# Antibody Fv variants against a NIPSNAP domain-containing protein

The target is a NIPSNAP domain-containing protein.

Target sequence: MIHQLRIYEIFEHNREAFLERFDAHSARIMARHGFTLVATWETSTPNRREFVYLLSWPDEAAKDAGWAAFLADPEWIETKRATREAHGRLVGEIEDRVLVPVGDTPTLRTR

Starting Fv, numbered sequentially along each chain: VH: EVQLVQSGAEVKKPGASVKVSCKASGYTSDHQGMHWVRQAPGQGLEWIGYIFPAFGYTTYRRKFQGRVTMTADTSTSTVYMELSSLRSEDTAVYYCARRDVSPSGDLREYWGQGTLVTVSS VL: DVQVTQSPSSLSASVGDRVTITCRSSQSLQSFFNVDALSWYLHKPGKAPQLLIYEASRRASGVPDRFSGSGSGTDFTLTISSLQPEDFATYYCQQHLGFQLTFGQGTKVEIK

Co-folded model of the target and the binder:
């Protein structure tokens, strides 16, 4: 099992639109493609607001296939188009980290 | 109107290989992948694996790992499933299937007509 | 590996009956905000399987509203509110967590 940490820069003026898109559309469409959400967080640094989420995958092949299918999903493509038209760009920089366990340390449990 | 058309029935001897094709026709998209599923006589449905042709990603059920290879020819909208080292237990109807989603989120699933593979001595 | 188990293995029913079939998963199928990676299929001999329900409770396009799905996490139910002659078939639940798909063993619905 591997984990994937996602860190999105969120523009303050579009925070509400981003969260609504994530809750109403992104999460459901991700689930259609085998995504497993472990947790979500929001935080701020001096320079930006961030939305952070952690995914789990059985292996890297499942992660690659799931992401490819999600990014090609016609409903997701239309959702991004519509929200960009209504609100402009919702997300700035995206950081992505594949995480592997260190030994037998405690692992995250399902929520 | 998407249709999935599979290659015809095959009879094979133990130890041989079989390659089944599945061609998509009508409006087609490489937005979704193709699953392969089989049903042996008197048995339930069994998932074999998945290919996402646009990116060349494959995932196989563990029991078939090492015996199955899925490939795609995107220029002809065709995917292939090759199963090697055939045994009598591999006698089954083999199906390809894919889910299509519209931009509005309407989901439909398409299945090929099935391909009977018979493995006998 | 995620396993799904159906109950009962078979049942006999009459046209017009309400039928329920259960599916239990070895681990939670919940992915995001109560979205579960669980589908239901109908399968008749000589025909390809037909998707009935996806995401535990959503009907696929063209599926009659007598078919409904419910449950979450590890326990799921398919309900046929009023059984029709064309509904005598084998039903499968299927999980799709992390692209490793497994089917239940099937539930055969037979005419009484």
């Amino acid at each position: 099992m591997i984990h994937q940490l996602r860190i999105y820069e969120i523009f303050e003026h579009n925070r509400e639109a981003f969260l609504e898109r994530f809750d109403a559309h992104s999460a459901r469409i991700m689930a259609r493609h085998g995504f497993t959400l472990v947790a979500t967080w929001e935080t701020s640094t001096p320079n930006r607001r961030e939305f952070v989420y952690l995914l789990s995958w059985p292996d890297e092949a499942a992660k690659d296939a799931g992401w490819a299918a999600f990014l090609a999903d016609p409903e997701w493509i239309e959702t991004k188009r519509a929200t960009r038209e209504a609100h402009g760009r919702l997300v700035g920089e995206i950081e992505d980290r594949v995480l592997v366990p260190v030994g037998d340390t405690p692992t995250l449990r399902t929520r | 109107e998407v249709q999935l058309v599979q290659s015809g029935a095959e009879v094979k001897k133990p130890g041989a290989s079989v390659k089944v094709s599945c061609k998509a026709s009508g409006y087609t998209s490489d937005h979704q992948g193709m699953h392969w599923v089989r049903q042996a006589p008197g048995q339930g449905l069994e998932w074999i694996g998945y290919i996402f042709p646009a990116f060349g990603y494959t995932t196989y059920r563990r029991k078939f790992q090492g015996r199955v290879t899925m490939t795609a020819d995107t220029s002809t909208s065709t995917v292939y499933m090759e199963l090697s080292s055939l045994r009598s237990e591999d006698t089954a109807v083999y199906y390809c299937a894919r889910r299509d989603v519209s931009p509005s989120g309407d989901l439909r699933e398409y299945w090929g007509q099935g391909t009977l593979v018979t493995v006998s001595s | 590996d995620v396993q799904v188990t159906q109950s009962p293995s078979s049942l006999s029913a009459s046209v017009g009956d309400r039928v329920t079939i259960t599916c239990r998963s070895s681990q939670s199928l919940q992915s995001f905000f109560n979205v579960d990676a669980l589908s239901w299929y109908l399968h008749k001999p000589g025909k390809a399987p037909q998707l009935l329900i996806y995401e535990a409770s959503r009907r696929a396009s063209g599926v009659p509203d007598r078919f409904s799905g419910s449950g979450s996490g590890t326990d799921f139910t398919l309900t046929i509110s009023s059984l029709q002659p064309e509904d005598f078939a084998t039903y499968y639940c299927q999980q799709h967590l992390g692209f490793q798909l497994t089917f239940g063993q099937g539930t055969k619905v037979e005419i009484k």

All structures and changes in binding described here are predicted, not measured.

(1) The first candidate carries VH H31Y, at a CDR-H1 histidine that rests on target Ala72. Its predicted affinity is about the same as that of the starting Fv, which remains the working design. Tyrosine also rests on target Ala72, so the larger ring apparently adds little. A backbone hydrogen bond between VL Ser31 and target Leu37 disappears without evident cost.

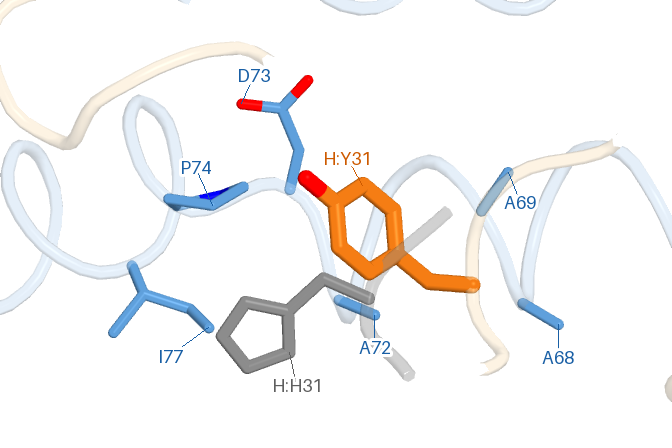
VH H31Y near target Ala72 and Pro74, with the old side chain gray, the new one orange and target residues blue. Dashes in these pictures mark polar contacts in a single prediction; the description keeps to bonds found in a majority of the models.

(2) VH V101D replaces a CDR-H3 valine lying against target Arg32. Modelled binding is severely impaired, and the substitution is dropped. The Fv cannot be placed reliably. Although aspartate could pair with arginine, this position probably needs nonpolar contact, and burying a carboxylate is costly.

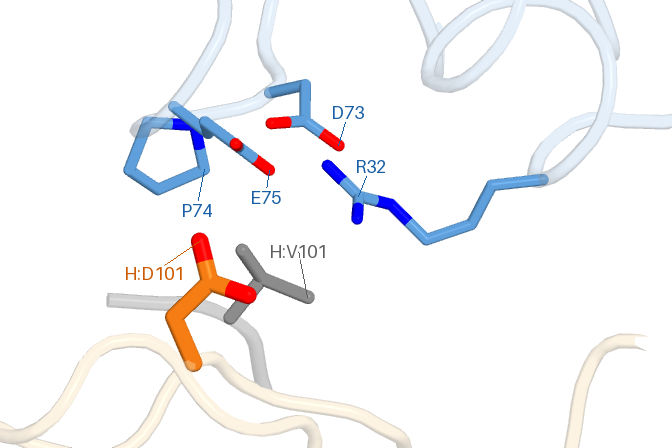
VH V101D, overlaid on the earlier pose, near target Arg32 and Glu75.

(3) VH Q32G, VH F55A and VL G98S are tested together. VH Gln32 grazes target Pro74, VH Phe55 in CDR-H2 meets target Ala68, and VL Gly98 brushes target Gly34, Pro58 and Ala62. The set is predicted to make the Fv a far less potent binder and is discarded. No dependable complex emerges, so lost aromatic surface cannot be separated from the backbone effects of adding and removing glycine.

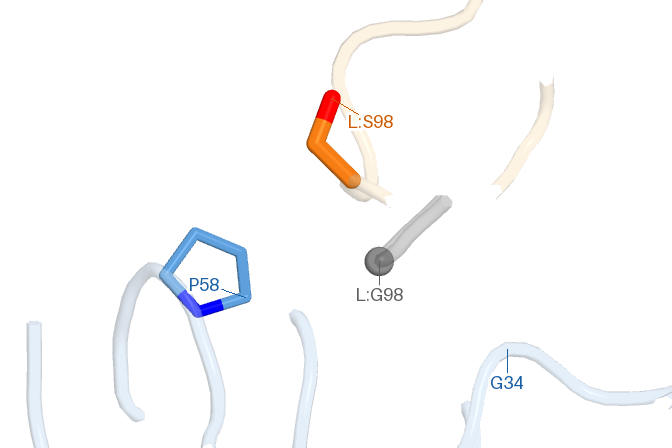
VL G98S, overlaid on the earlier pose, beside target Gly34 and Pro58.

(4) VL F32H alters a CDR-L1 phenylalanine nestled among target Ala27, Met30, Ala31, Phe35, Thr36, Leu37 and Leu55. The swap is expected to leave a much weaker binder, so phenylalanine stays. The new contacts are uncertain, but a smaller, polar imidazole probably suits this largely hydrophobic patch poorly.

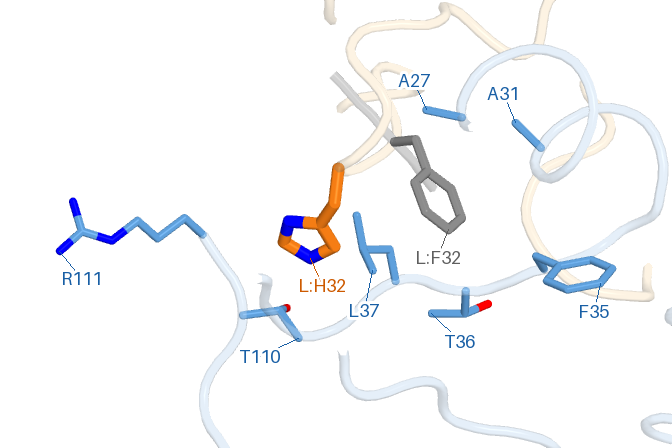
VL F32H among target Ala27, Ala31, Phe35 and Leu37.

(5) This candidate combines VH H31M, VH F55L and VL G98Q. The original VH residues touch target Ala72 and Ala68, respectively, while the CDR-L3 glycine skims target Gly34, Pro58 and Ala62. Computed binding worsens sharply, and none is kept. The model settles on no clear arrangement. Replacement of VL Gly98, shared with candidate 3, is a possible cause but is not isolated.

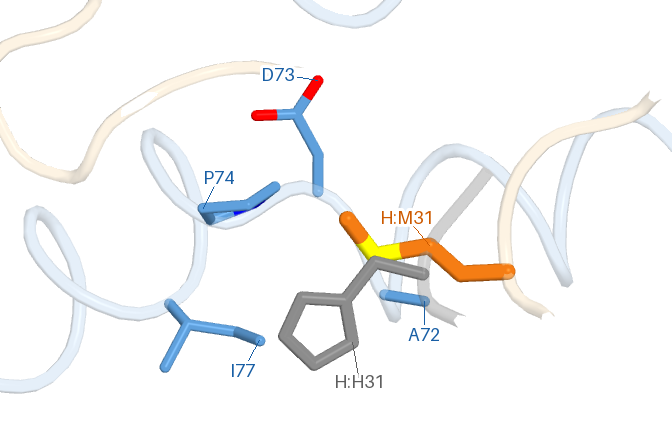
VH H31M near target Ala72, Asp73 and Pro74.

(6) VL S31P replaces a CDR-L1 serine that hydrogen-bonds to the backbones of target Phe35 and Leu37. In short, the prediction is far better, and this becomes the working design. Proline gives up the bond to target Phe35, keeps the one to Leu37 and gains contact with Ala31. VH Phe52 loses target Ala68, and VL Phe32 loses target Leu55. The rigid ring may hold the loop in a shape that fits the hydrophobic patch.

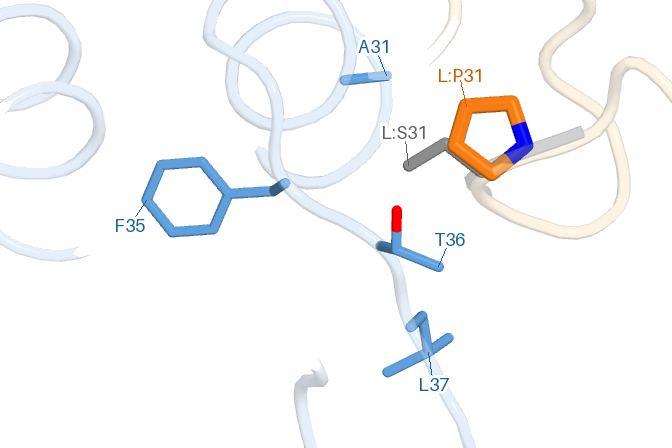
VL S31P beside target Ala31, Phe35 and Leu37.

(7) VL P31D and VL F32Q change both that proline and the phenylalanine seated among target Ala27, Met30, Ala31, Phe35 and Leu37. Predicted affinity is far lower than that of the working design, and the pair is rejected. No trustworthy pose results. Charged and polar groups are presumably hard to bury here, consistent with candidate 4.

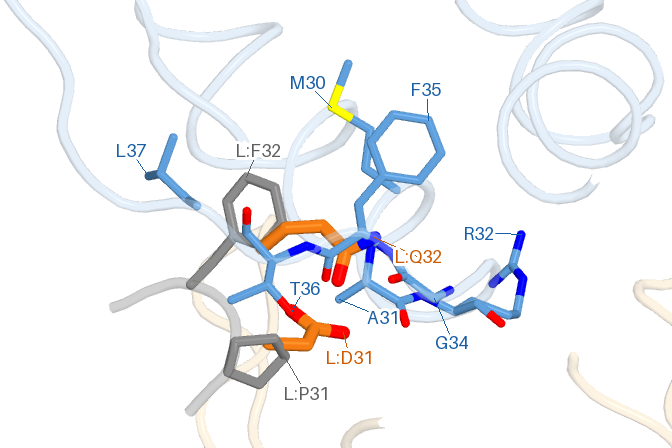
VL P31D and F32Q, overlaid on the earlier pose, near target Met30, Ala31 and Leu37.

(8) VH L107I and VL E55Y alter a CDR-H3 leucine that only grazes target Arg32 and a CDR-L2 glutamate lying against target Arg28. Binding is impaired in the model, so neither is retained. Tyrosine contacts target Arg28 and hydrogen-bonds to Arg32, isoleucine makes no consistent contact, and VL Arg58 no longer leans on target Arg28. Removing a negative charge among these arginines may outweigh the new bond, although the isoleucine could contribute.

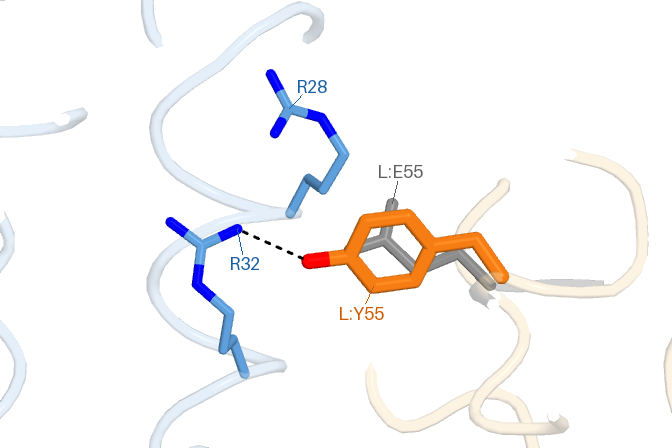
VL E55Y with target Arg28 and Arg32.

(9) VH F52L, VH Y57F and VL P31L come together. In CDR-H2, VH Phe52 covers target Ala65 and Ala69, and VH Tyr57 covers target Ala61, Ala62 and Ala65; the proline meets target Ala31 and Leu37. The trio is predicted to reduce binding potency and is set aside. VH Phe57 preserves the tyrosine's contacts, but VH Leu52 misses target Ala69. VL Leu31 loses the backbone bond, and VL Phe32 shifts from target Met30, Ala31 and Phe35 toward Phe22 and Asp23. Either disturbance could explain the decline.

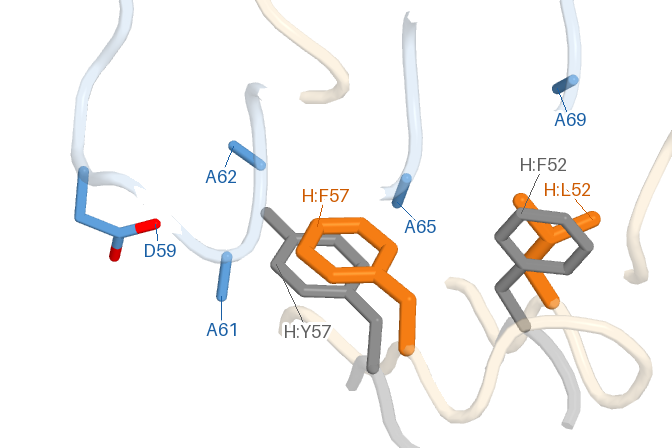
VH F52L and Y57F facing target Ala61, Ala62, Ala65 and Ala69.

(10) VH H31V revisits the histidine on target Ala72. The swap is expected to leave a roughly equal binder, and the working design is unchanged. Valine makes the same contact, as tyrosine does, suggesting a tolerant position.

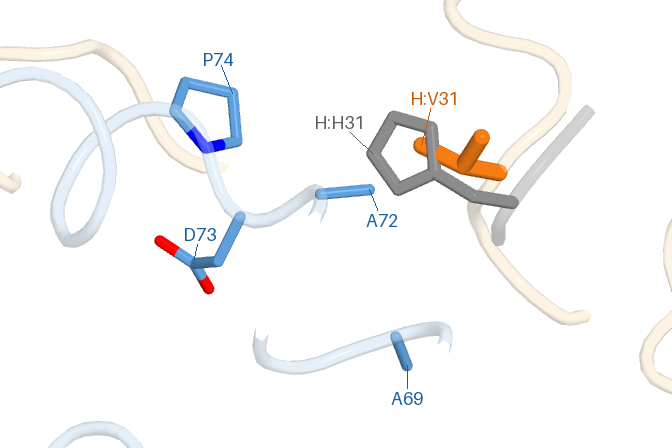
VH H31V near target Ala69, Ala72 and Pro74.

(11) VL P31W alone replaces the proline that touches target Ala31 and bonds to the Leu37 backbone. The computed verdict is worsened binding, so proline stays. Tryptophan spreads over target Ala27, Met30, Ala31, Phe35, Thr36 and Leu37, and hydrogen-bonds to the backbone of Phe35 instead of Leu37. VL Glu55 gains a salt bridge to target Arg28, but VL Phe32 shifts as in candidate 9. The indole seems to compete with its neighbor for the same patch.

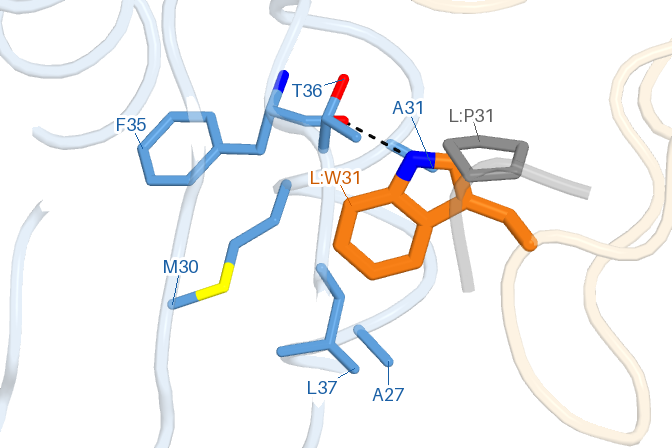
VL P31W among target Ala27, Met30, Phe35 and Leu37.

(12) VH Y57S, VH P103S and VL E55W affect three loops. The tyrosine covers target Ala61, Ala62 and Ala65, the CDR-H3 proline meets target Pro74 and Glu78, and the glutamate adjoins target Arg28. Put briefly, predicted binding is far worse, and the set is dropped. The complex is too uncertain to assign contacts. The serines plausibly sacrifice packing, while tryptophan removes a favorable charge.

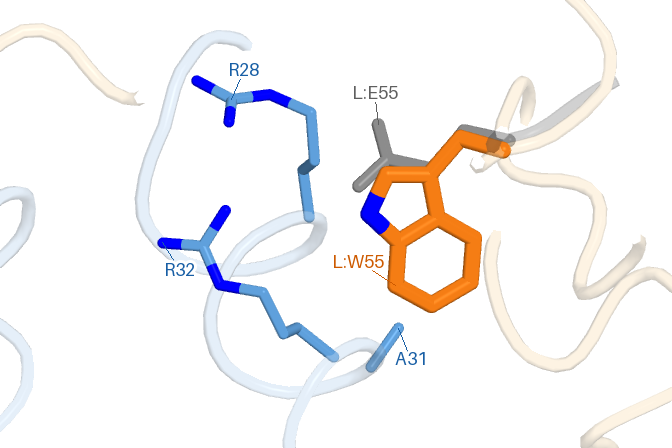
VL E55W near target Arg28, Ala31 and Arg32.

(13) VH F55G and VL E55M remove the ring on target Ala68 and the carboxylate beside target Arg28. Modelled affinity falls far below that of the working design, which is retained. No reliable binding geometry is found. A looser CDR-H2 with less packing surface, the lost charge, or both may be responsible.

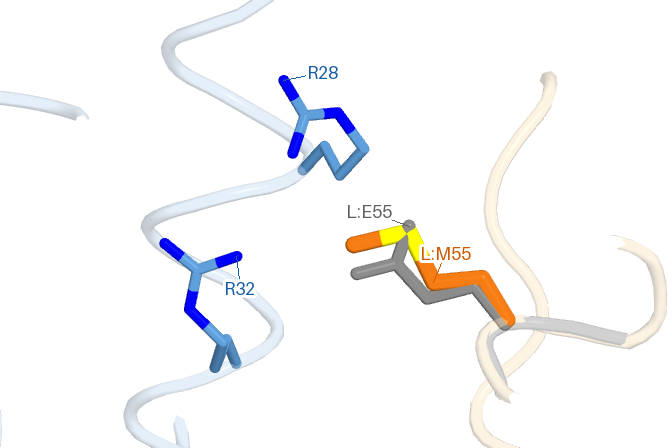
VL E55M, overlaid on the earlier pose, with target Arg28 and Arg32.

(14) VL A37V in CDR-L1 and VL H96Q in CDR-L3 change residues with no consistent target contact. Predicted binding is improved, and both enter the working design. Valine reaches target Ala31, and glutamine lightly touches target Arg32. VH Phe52 regains target Ala68, and VL Phe32 adds target Phe22. The pair may fill gaps along the target helix, though neither can be credited alone.

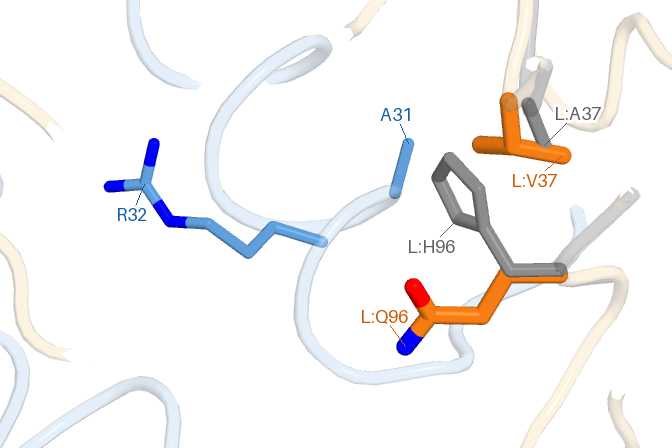
VL A37V and H96Q beside target Ala31 and Arg32.

(15) VH P103I and VL P31W replace two prolines, the first on target Pro74 and Glu78, the second at target Ala31 and Leu37. Together they are predicted to make a less potent binder, and both prolines stay. Isoleucine keeps the old contacts, whereas tryptophan now lies against target Thr110 and Arg111. VL Phe99 gains target Gly34, but VL Phe32 loses target Phe22, Ala27 and Met30. Given candidate 11, disruption of CDR-L1 is the likelier cause.

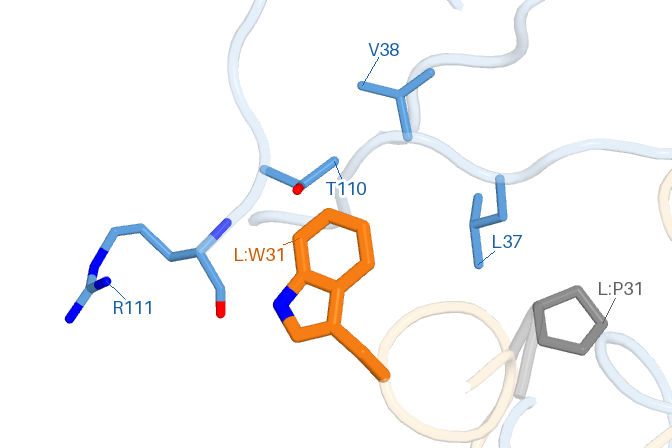
VL P31W near target Leu37, Thr110 and Arg111, with the earlier Fv overlaid on the new pose.

(16) VH F55L, VH R99M and VL F33P are combined. VH Phe55 rests on target Asp64 and Ala68, while VH Arg99 in CDR-H3 and VL Phe33 in CDR-L1 have no stable target partner in the working design. The swaps are expected to yield a stronger binder and are carried forward. Leucine contacts target Asp64 and Ala65, methionine lies along target Arg32, and proline meets target Arg111. VH His31 adds target Ala68 and VL Phe99 adds target Gly34, while VL Phe32 loses target Phe22 and VL Val35 loses target Ala31. Exchanging a positive charge for a nonpolar chain beside target Arg32 may help, but no substitution is isolated.

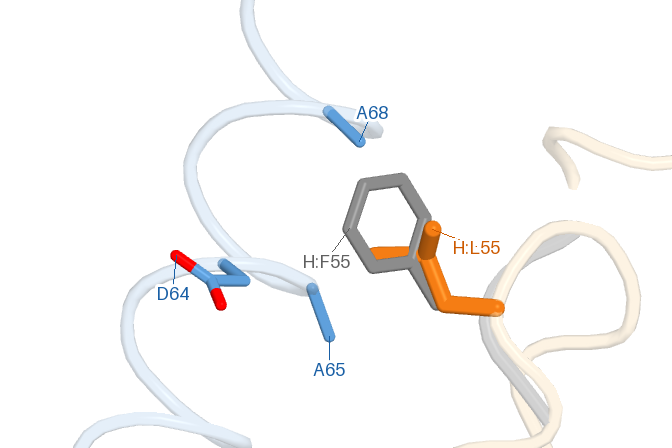
VH F55L facing target Asp64, Ala65 and Ala68.

(17) VH Y57M, VL F32N and VL F99L remove three aromatic rings. These cover, respectively, target Ala61, Ala62 and Ala65; the patch around target Met30 and Phe35; and target His33, Gly34, Ala62 and Ala65. Computed binding worsens, and the set is not adopted. Methionine keeps the tyrosine's contacts, but leucine loses both alanines. Asparagine retains only target Ala27 and Leu37, hydrogen-bonding to the former's backbone. VL Asn34 gains a bond to the backbone of target Asp23, while VL Gln96 loses one to that of target Arg32. The new polar contacts apparently do not repay the lost hydrophobic packing.

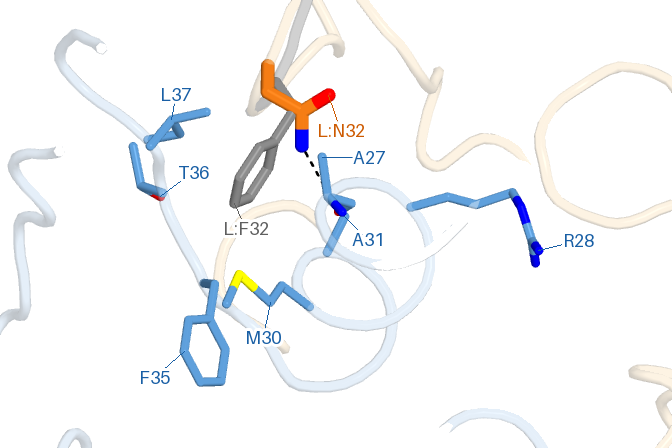
VL F32N among target Ala27, Met30, Phe35 and Leu37.

The best design overall is candidate 16, which carries VH F55L and R99M with VL S31P, F33P, A37V and H96Q. It is predicted to bind far better than the starting Fv, and its interface is modelled with confidence.

Final sequence: VH: EVQLVQSGAEVKKPGASVKVSCKASGYTSDHQGMHWVRQAPGQGLEWIGYIFPALGYTTYRRKFQGRVTMTADTSTSTVYMELSSLRSEDTAVYYCARMDVSPSGDLREYWGQGTLVTVSS VL: DVQVTQSPSSLSASVGDRVTITCRSSQSLQPFPNVDVLSWYLHKPGKAPQLLIYEASRRASGVPDRFSGSGSGTDFTLTISSLQPEDFATYYCQQQLGFQLTFGQGTKVEIK

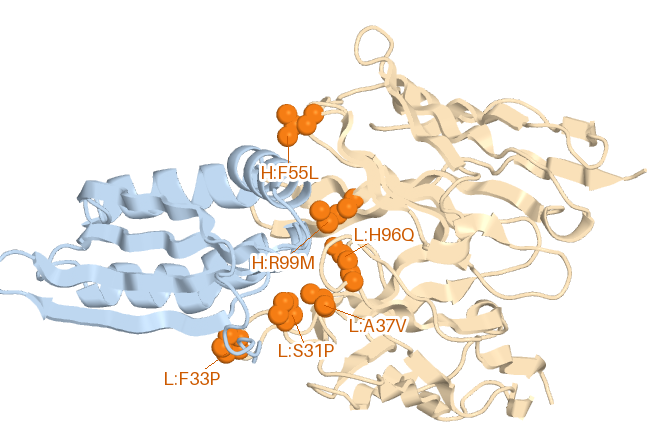
The final complex, with the target pale blue, the Fv pale orange and side chains that differ from the start as orange spheres.

The predictions favor nonpolar coverage of two target surfaces. The patch around target Met30, Ala31, Phe35 and Leu37 is best served by aromatic VL Phe32 beside compact, rigid VL Pro31, with VL Val37 nearby. The alanine-rich helix from target Ala61 to Ala69 takes sizeable hydrophobic side chains, here VH Phe52, Leu55 and Tyr57 with VL Phe99, although these are varied only in combination. Farther along, VH Pro103 covers target Pro74 and Glu78, and VH position 31 accepts histidine, tyrosine or valine.

Two target arginines appear to want different partners. Arg28 is matched by acidic VL Glu55, whereas Arg32 is flanked by nonpolar VH Met99 and Val101, with VL Gln96 bonding to its backbone. The predictions argue against polar residues at VL 32, bulky ones at VL 31 and aspartate at VH 101. More tentatively, they disfavor removing the acid at VL 55, replacing VL Gly98, or shrinking VH 55 to alanine or glycine.